The target was a DUF4325 domain-containing protein from Rhodobacterales.

Target sequence: MLTIDLSKLTRHKVTMLTGHPRGLEARTMYALDAIDGADETAVIVAPVELDTITPSFVQGFLAASLRHLGEENLRRKYDVSHLPSFLQEDFETGLQRLLLHLRAKNKVVH

Starting minibinder sequence: MNLENLSIEELKQFLAAFVDKLPDLRDEATYKKINEASSAMREVFKARGSSEKDKEEFRELSKFFVREIEAKGQ

Backbone model:
């Protein structure tokens, strides 16, 4: 089990994680491509100063993991259950945005 | 400034105007401005207290801010 500690991003000052490019940078910093390919899970923990994670950040952070693992395996791989409920909601909102994006690309409604 | 005396609706109006004036959201300086606004709102609500109502209002304001930022990035 690996730990993804978001305090490496916030550094006691950042209260909002936002922006797709910033999500991509975070993905690289934590080596999520390697984690996606490993047999281990990762727990996400957050510092007290983090109030918000935006859907754009989640997209940059997890879109490649969603494409590689699919929804079920992504949810098992990245454990958000130890986050405060408001950050769990933020991750869920971002993931739902990614899933809607995937459904629109597949055109299942048409 | 006197943000600490504003209602949640007035804070939403302030943040909407702030977002409208933001430059390109891909610019690093824009992220710093967003974080400064986020931190200012956190300080406003920190001064009001830690009741469940205060926490709910801060979260409501934060969700509103996110929606404004994300809409501008479209």

All structures were computed rather than measured, as was every judgment of whether a change strengthened, weakened or maintained binding.

Design 1 introduced E28D, K63Q and F65D into the starting binder, a combination predicted to be very harmful. In the starting model, E28 formed a salt bridge with target R22, K63 formed one with target E89, and F65 lay against target M16. The variant could not be placed on the target with confidence, so its new contacts were unknown. Putting a carboxylate beside a methionine in place of an aromatic ring was a plausible cost, as was removing the charge at 63, but the effects could not be separated. The starting design remained the incumbent.

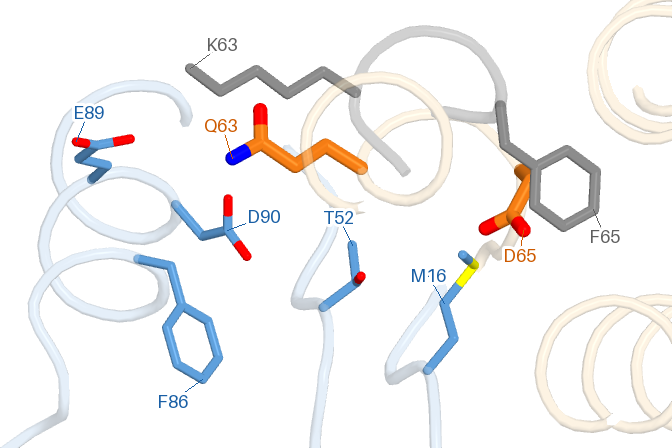
K63Q and F65D, overlaid on the earlier design's pose near target M16, F86 and E89, with old side chains in gray, new ones in orange and target residues in blue. In every panel, a dashed line is a polar contact in that particular model; the text follows the consensus of the predictions, so the two can differ.

Design 2, with S38H and R67K, was expected to be a stronger binder. S38 had donated or accepted a hydrogen bond at target T15 and rested against M16. H38 kept both interactions and added packing against target T15 and D51, while binder R42 lost its hold on target E49. An imidazole can hydrogen-bond as a hydroxyl does while covering more surface, which may have suited this site. Position 67 had no consistent contact as either arginine or lysine, making H38 the likelier contributor, though it was not tested alone. Both substitutions were carried forward in the new incumbent.

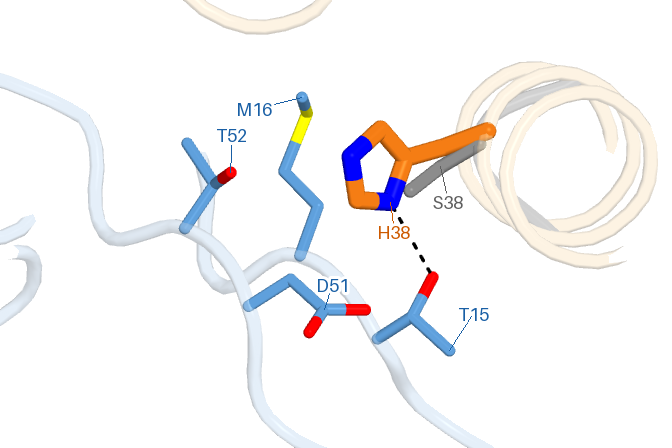
S38H with target T15, M16, D51 and T52.

S39E, F58Q and E70K made up design 3 and were predicted to be strongly harmful. No reliable complex emerged. In the incumbent, S39 hydrogen-bonded to target T15 and F58 packed against target D51. E70 sat on target P55 and S56, hydrogen-bonded to both the side chain and backbone of S56, and paired with R97. A lysine there could not accept hydrogen bonds and would bring positive charge toward the arginine, although losing the small hydroxyl at 39 or the ring at 58 could also have mattered. None of the three was kept.

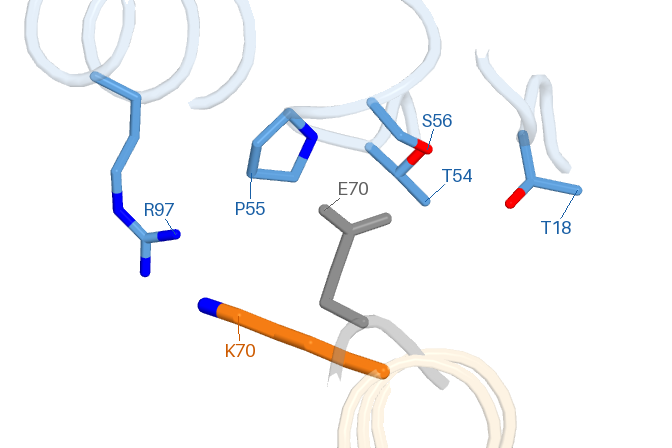
E70K with target T54, P55, S56 and R97.

Design 4 carried D27S, E28D and F45Y, and the set was predicted to be helpful. Residue 27, in a binder loop, and residue 45, in helix 2, had no persistent target contact before or after. E28 had stopped engaging the target consistently in the incumbent, whereas D28 formed a salt bridge with target R22. The shorter, less flexible acid may have held its charge in a better place for the arginine, at the price of H38 losing its packing on target D51. Because E28D had also been part of design 1, that earlier loss more likely came from K63Q or F65D. Design 4 became the incumbent with all three substitutions.

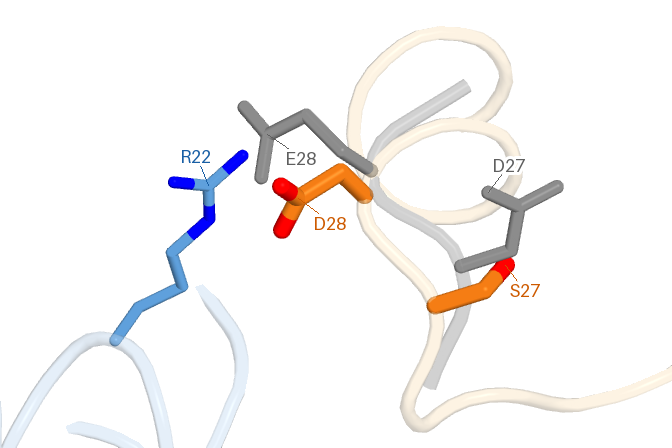
E28D and D27S with target R22.

With N35E, S62T and I69V, design 5 was expected to bind more strongly than the incumbent. N35 had hydrogen-bonded to target T15 and to the backbone of T15 and M16. E35 gave up those bonds, stayed against target V14 and formed a salt bridge with R22, so that the arginine now met acids from both 28 and 35. T62, a methyl group larger than serine, packed against target T52, which S62 had only grazed. V69 kept the contact that isoleucine had made with target M16.

Elsewhere, binder Y31 gained packing on target P21, I34 on M16 and H38 on D51, while R59 lost a hydrogen bond to the backbone of target F86 and a salt bridge with D90. The added charge pairing and closer fit presumably outweighed the losses, but no single substitution could be credited. All three passed into the new incumbent.

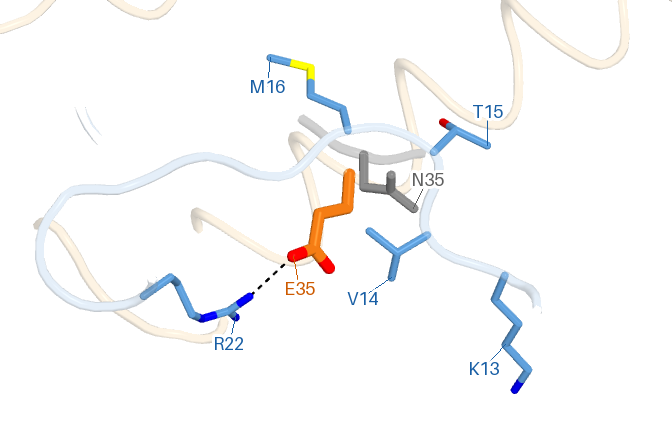
N35E with target V14, T15, M16 and R22.

Design 6 combined D28Q with R42Y and was expected to be a much weaker binder. D28 had held target R22 through a salt bridge and a backbone hydrogen bond, whereas Q28 merely brushed P21, R22 and E25. R42 had paired with target D51 and hydrogen-bonded to the backbone of V48. Y42 retained only packing against T15 and E49, and binder I34 slipped off target M16. Both substitutions removed a charge that had a partner on the target, and relieving the like-charge approach of D28 to target E25 apparently did not compensate. Design 5 stayed in place.

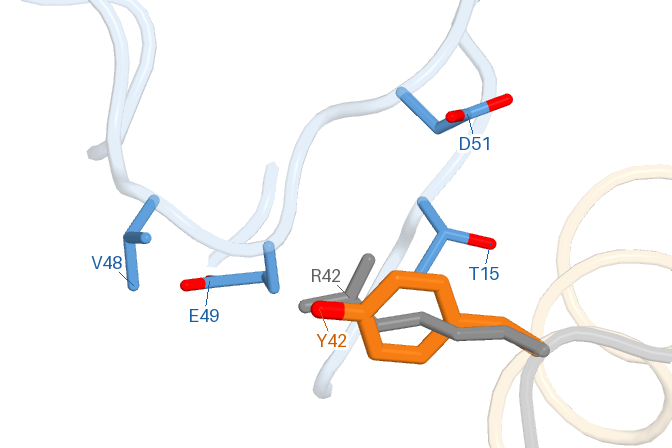
R42Y with target T15, V48, E49 and D51.

K21S and A47K, in design 7, were predicted to be harmless, with no real gain. Neither binder position, in helix 1 and helix 2 respectively, touched the target consistently before or after, which fitted the unchanged result. The substitutions were not adopted.

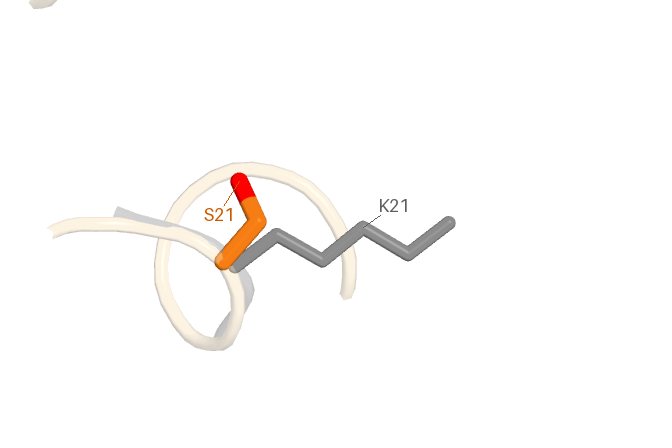
K21S, with no target residue close enough to be drawn.

Design 8 brought together F58K, R59M and E70T, all in helix 3, and was predicted to be a far weaker binder. Its position on the target was uncertain. In the incumbent, F58 lay against target D51, while R59 bound the carboxylate and backbone of that residue and packed on F86. E70 hydrogen-bonded to target T54 and S56. Methionine could offer a long nonpolar chain but none of arginine's polar bonds, and threonine was probably too short to stand in for glutamate. With the ring at 58 also gone, the loss could not be assigned to one site, and the incumbent was retained.

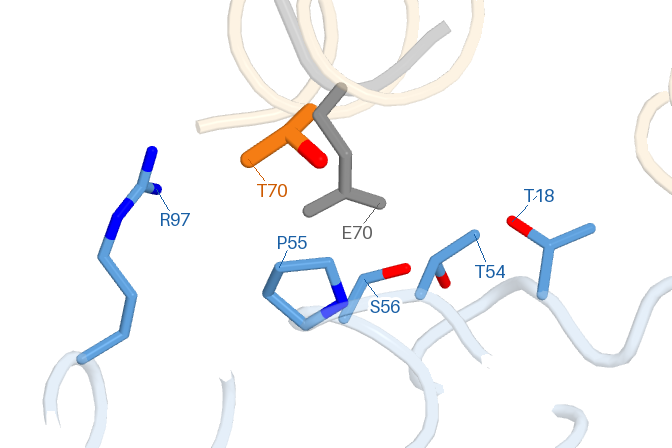
E70T with target T54, P55, S56 and R97.

In design 9, D28N, F58L and K63E were together predicted to be very harmful. N28, almost the same shape as aspartate but uncharged, made only glancing contact with target R22 and E25. L58 did not maintain the phenylalanine's contact with target D51. K63 had scarcely reached target E89, and E63 had no lasting contact. Binder I34 and F65 also came away from target M16, and H38 from D51. As in design 6, an amide at 28 failed to hold R22, suggesting that the charge mattered there. The design was set aside.

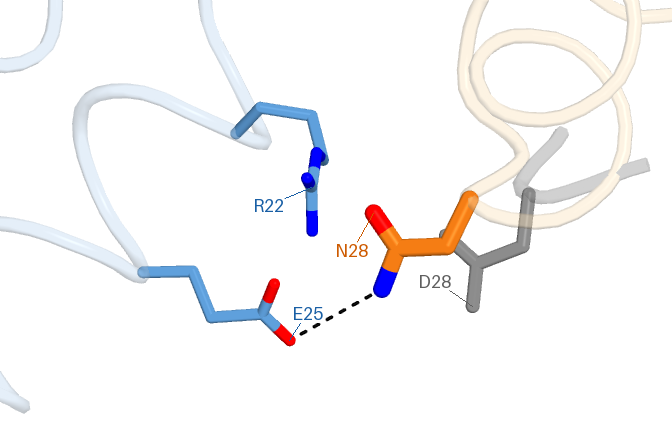
D28N with target R22 and E25.

A much weaker binder was also expected from design 10, which carried D28E, Y31D and S39D. E28 kept the negative charge but made no stable contact, echoing the glutamate in design 2. Y31 had spread across target T18, G19, P21 and R22, whereas the smaller D31 reached only T18 and R22. S39 had hydrogen-bonded to target T15 and the backbone of K13, but D39 hardly met T15. Binder R26 gained a hydrogen bond to target T18, and I34 lost M16. Extra acids near a basic part of the target thus seemed a poor substitute for side chains that fitted it. Nothing was carried forward.

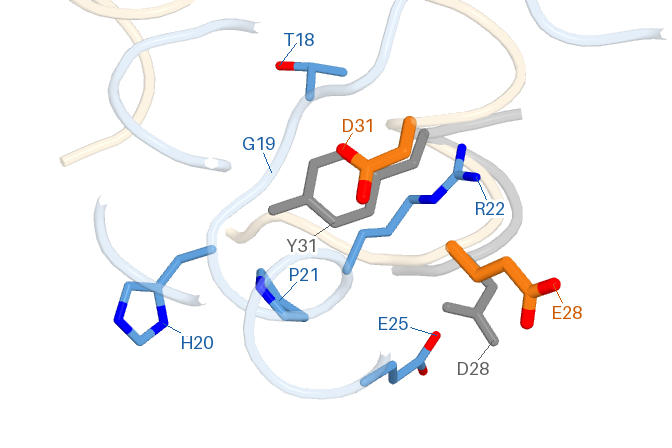
Y31D and D28E with target T18, G19, P21, R22 and E25.

Design 11 paired F58K with V69M and was predicted to be strongly harmful. Locally the contacts looked reasonable: K58 formed a salt bridge with target D51, and M69 packed on target M16 as valine had. Farther away, binder R26 gained packing on target P21 and E35 gained hydrogen bonds to T15, but D28 lost its salt bridge with R22, Y31 lost P21 and I34 lost M16. The longer side chains may have shifted how the helices sat on the target, though the contacts did not show which was responsible. A new salt bridge was not enough, and the incumbent stood.

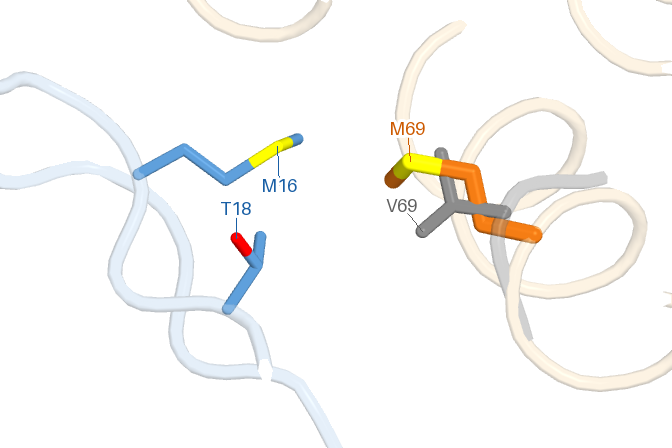
V69M with target M16 and T18.

E35D, H38R and F65I were tried in design 12, which was expected to be a far weaker binder. The model gave no dependable binding arrangement. Aspartate may have been too short to reach target R22 as E35 did, arginine too long for the histidine's place among target T15, M16 and D51, and isoleucine a poor replacement for the flat ring against M16. These remained inferences, and design 5 continued as the incumbent.

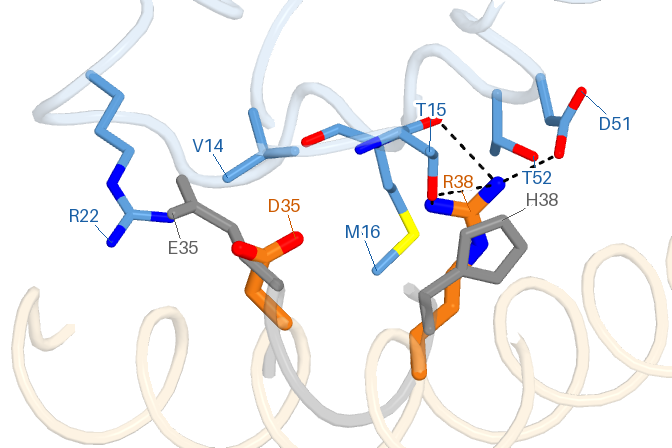
H38R and E35D with target V14, T15, M16, R22 and D51.

Design 13, bearing E52K and E57D in binder helix 3, was expected to bind about as well as the incumbent. Neither position had a regular target contact in either form, which probably explained why even a charge reversal was tolerated. The pair was not kept.

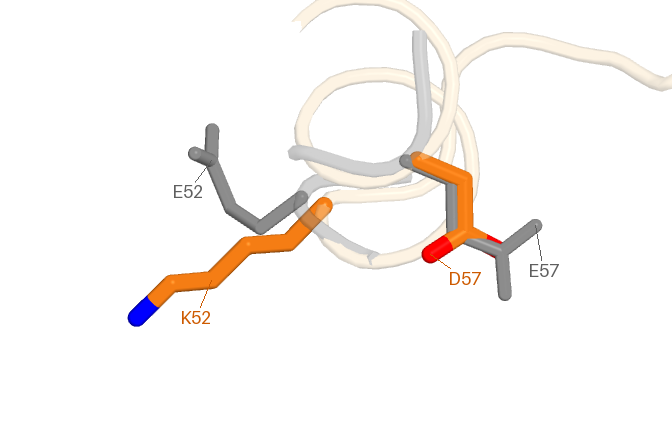
E52K and E57D, with no target residue near enough to be shown.

The substitutions of design 14, E4D and L25K, were predicted to be harmless. Both lay in binder loops and made no sustained contact with the target, old or new. With no advantage on offer, the incumbent was unchanged.

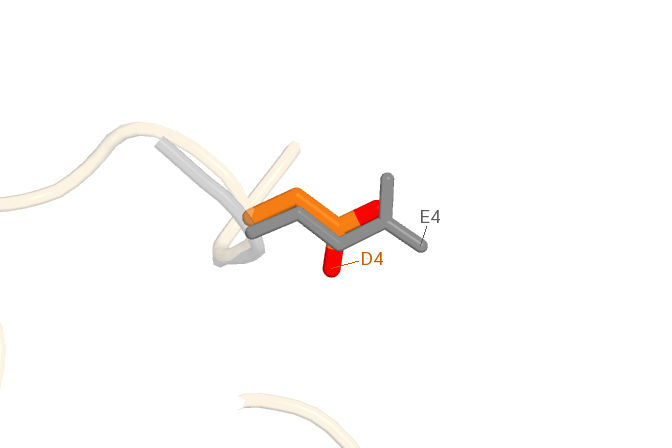
E4D, with no target residue within drawing distance.

For design 15, I8L and A29E, predicted binding was essentially unchanged. Residue 8 in helix 1 did not engage the target, and neither did residue 29 in helix 2. Although E29 directly followed D28, it formed no steady pairing with target R22, suggesting that an acid had to face the arginine to be useful. Neither substitution was retained.

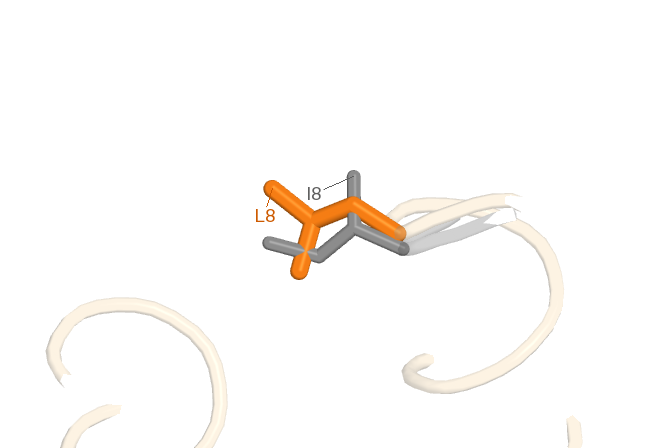
I8L, with no target residue close enough to appear.

Design 16 made the substitutions H38W, S39Y and R42N in helix 2, and they were predicted to be severely harmful. The complex could not be modelled with confidence. All three original residues had contacted target T15, with H38 and S39 hydrogen-bonding to it and R42 also bridging to D51. Large aromatic side chains at 38 and 39 probably crowded this polar site, and asparagine lacked the reach and charge of arginine. The incumbent was kept.

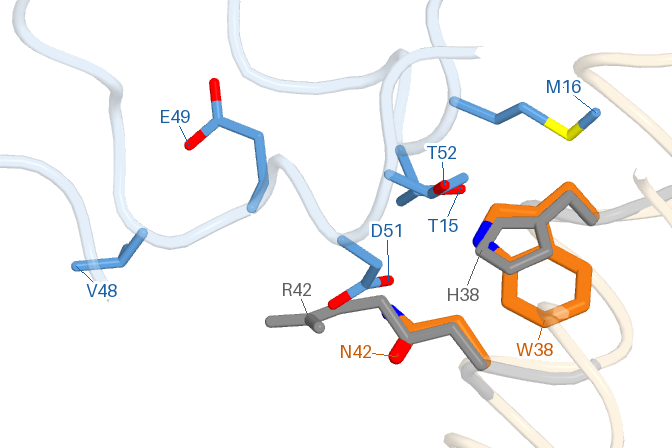
H38W and R42N, superposed on the earlier design's pose, with target T15, M16, E49 and D51.

F58A and F65V gave design 17, expected to be a much weaker binder. It too had no trustworthy placement on the target. The substitutions removed the rings that had lain against target D51 and M16 without changing any charge, pointing to lost packing, either at the interface or between the binder's own helices. They were not adopted.

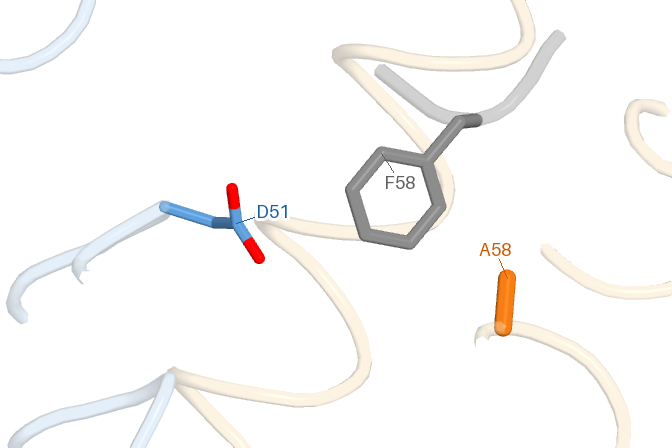
F58A, overlaid on the earlier design's pose, with target D51.

Design 5 was the best overall, with a confidently modelled interface and far stronger predicted binding than the starting design. It carried D27S, E28D, N35E, S38H, F45Y, S62T, R67K and I69V.

Final sequence: MNLENLSIEELKQFLAAFVDKLPDLRSDATYKKIEEAHSAMREVYKARGSSEKDKEEFRELTKFFVKEVEAKGQ

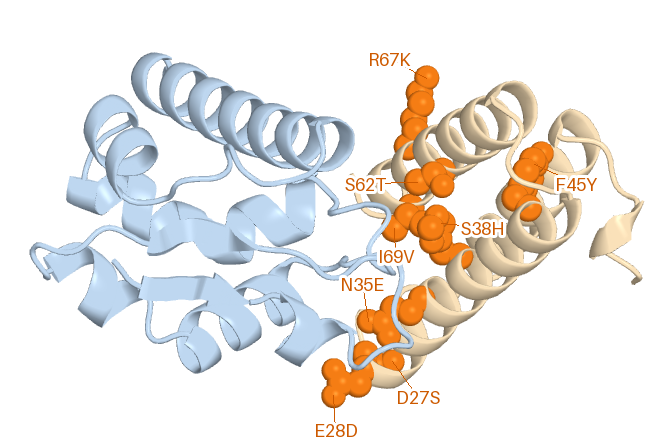
The whole final complex, with the target in pale blue, the binder in pale orange and side chains that differ from the start as orange spheres.

The predictions favored an interface carried by binder helices 2 and 3, with the caution that every design changed several residues at once. On helix 2, they favored a short acid at 28 and a longer one at 35, both paired with target R22, and a broad aromatic side chain at 31 across target T18, G19, P21 and R22. Around target T15 they favored histidine at 38 and a small hydroxyl at 39. Target D51 was best met by arginines at 42 and 59, with phenylalanine at 58 packed alongside. Target M16 suited a nonpolar surround of I34, F65 and V69. The rest of helix 3 supplied threonine at 62 against target T52, valine at 66 against T54, and glutamate at 70 to hydrogen-bond with T54 and S56.

The predictions disfavored designs that neutralized or lengthened D28, shortened E35, put a small acid at 31, enlarged 38 or 39 beyond histidine and serine, or replaced R42, R59 or E70. Every design that gave up F58 or F65 was predicted to bind much more weakly, even when the replacement was hydrophobic or made a salt bridge. Substitutions at the noncontacting binder positions 4, 8, 21, 25, 29, 47, 52 and 57 were predicted to be harmless but offered no gain.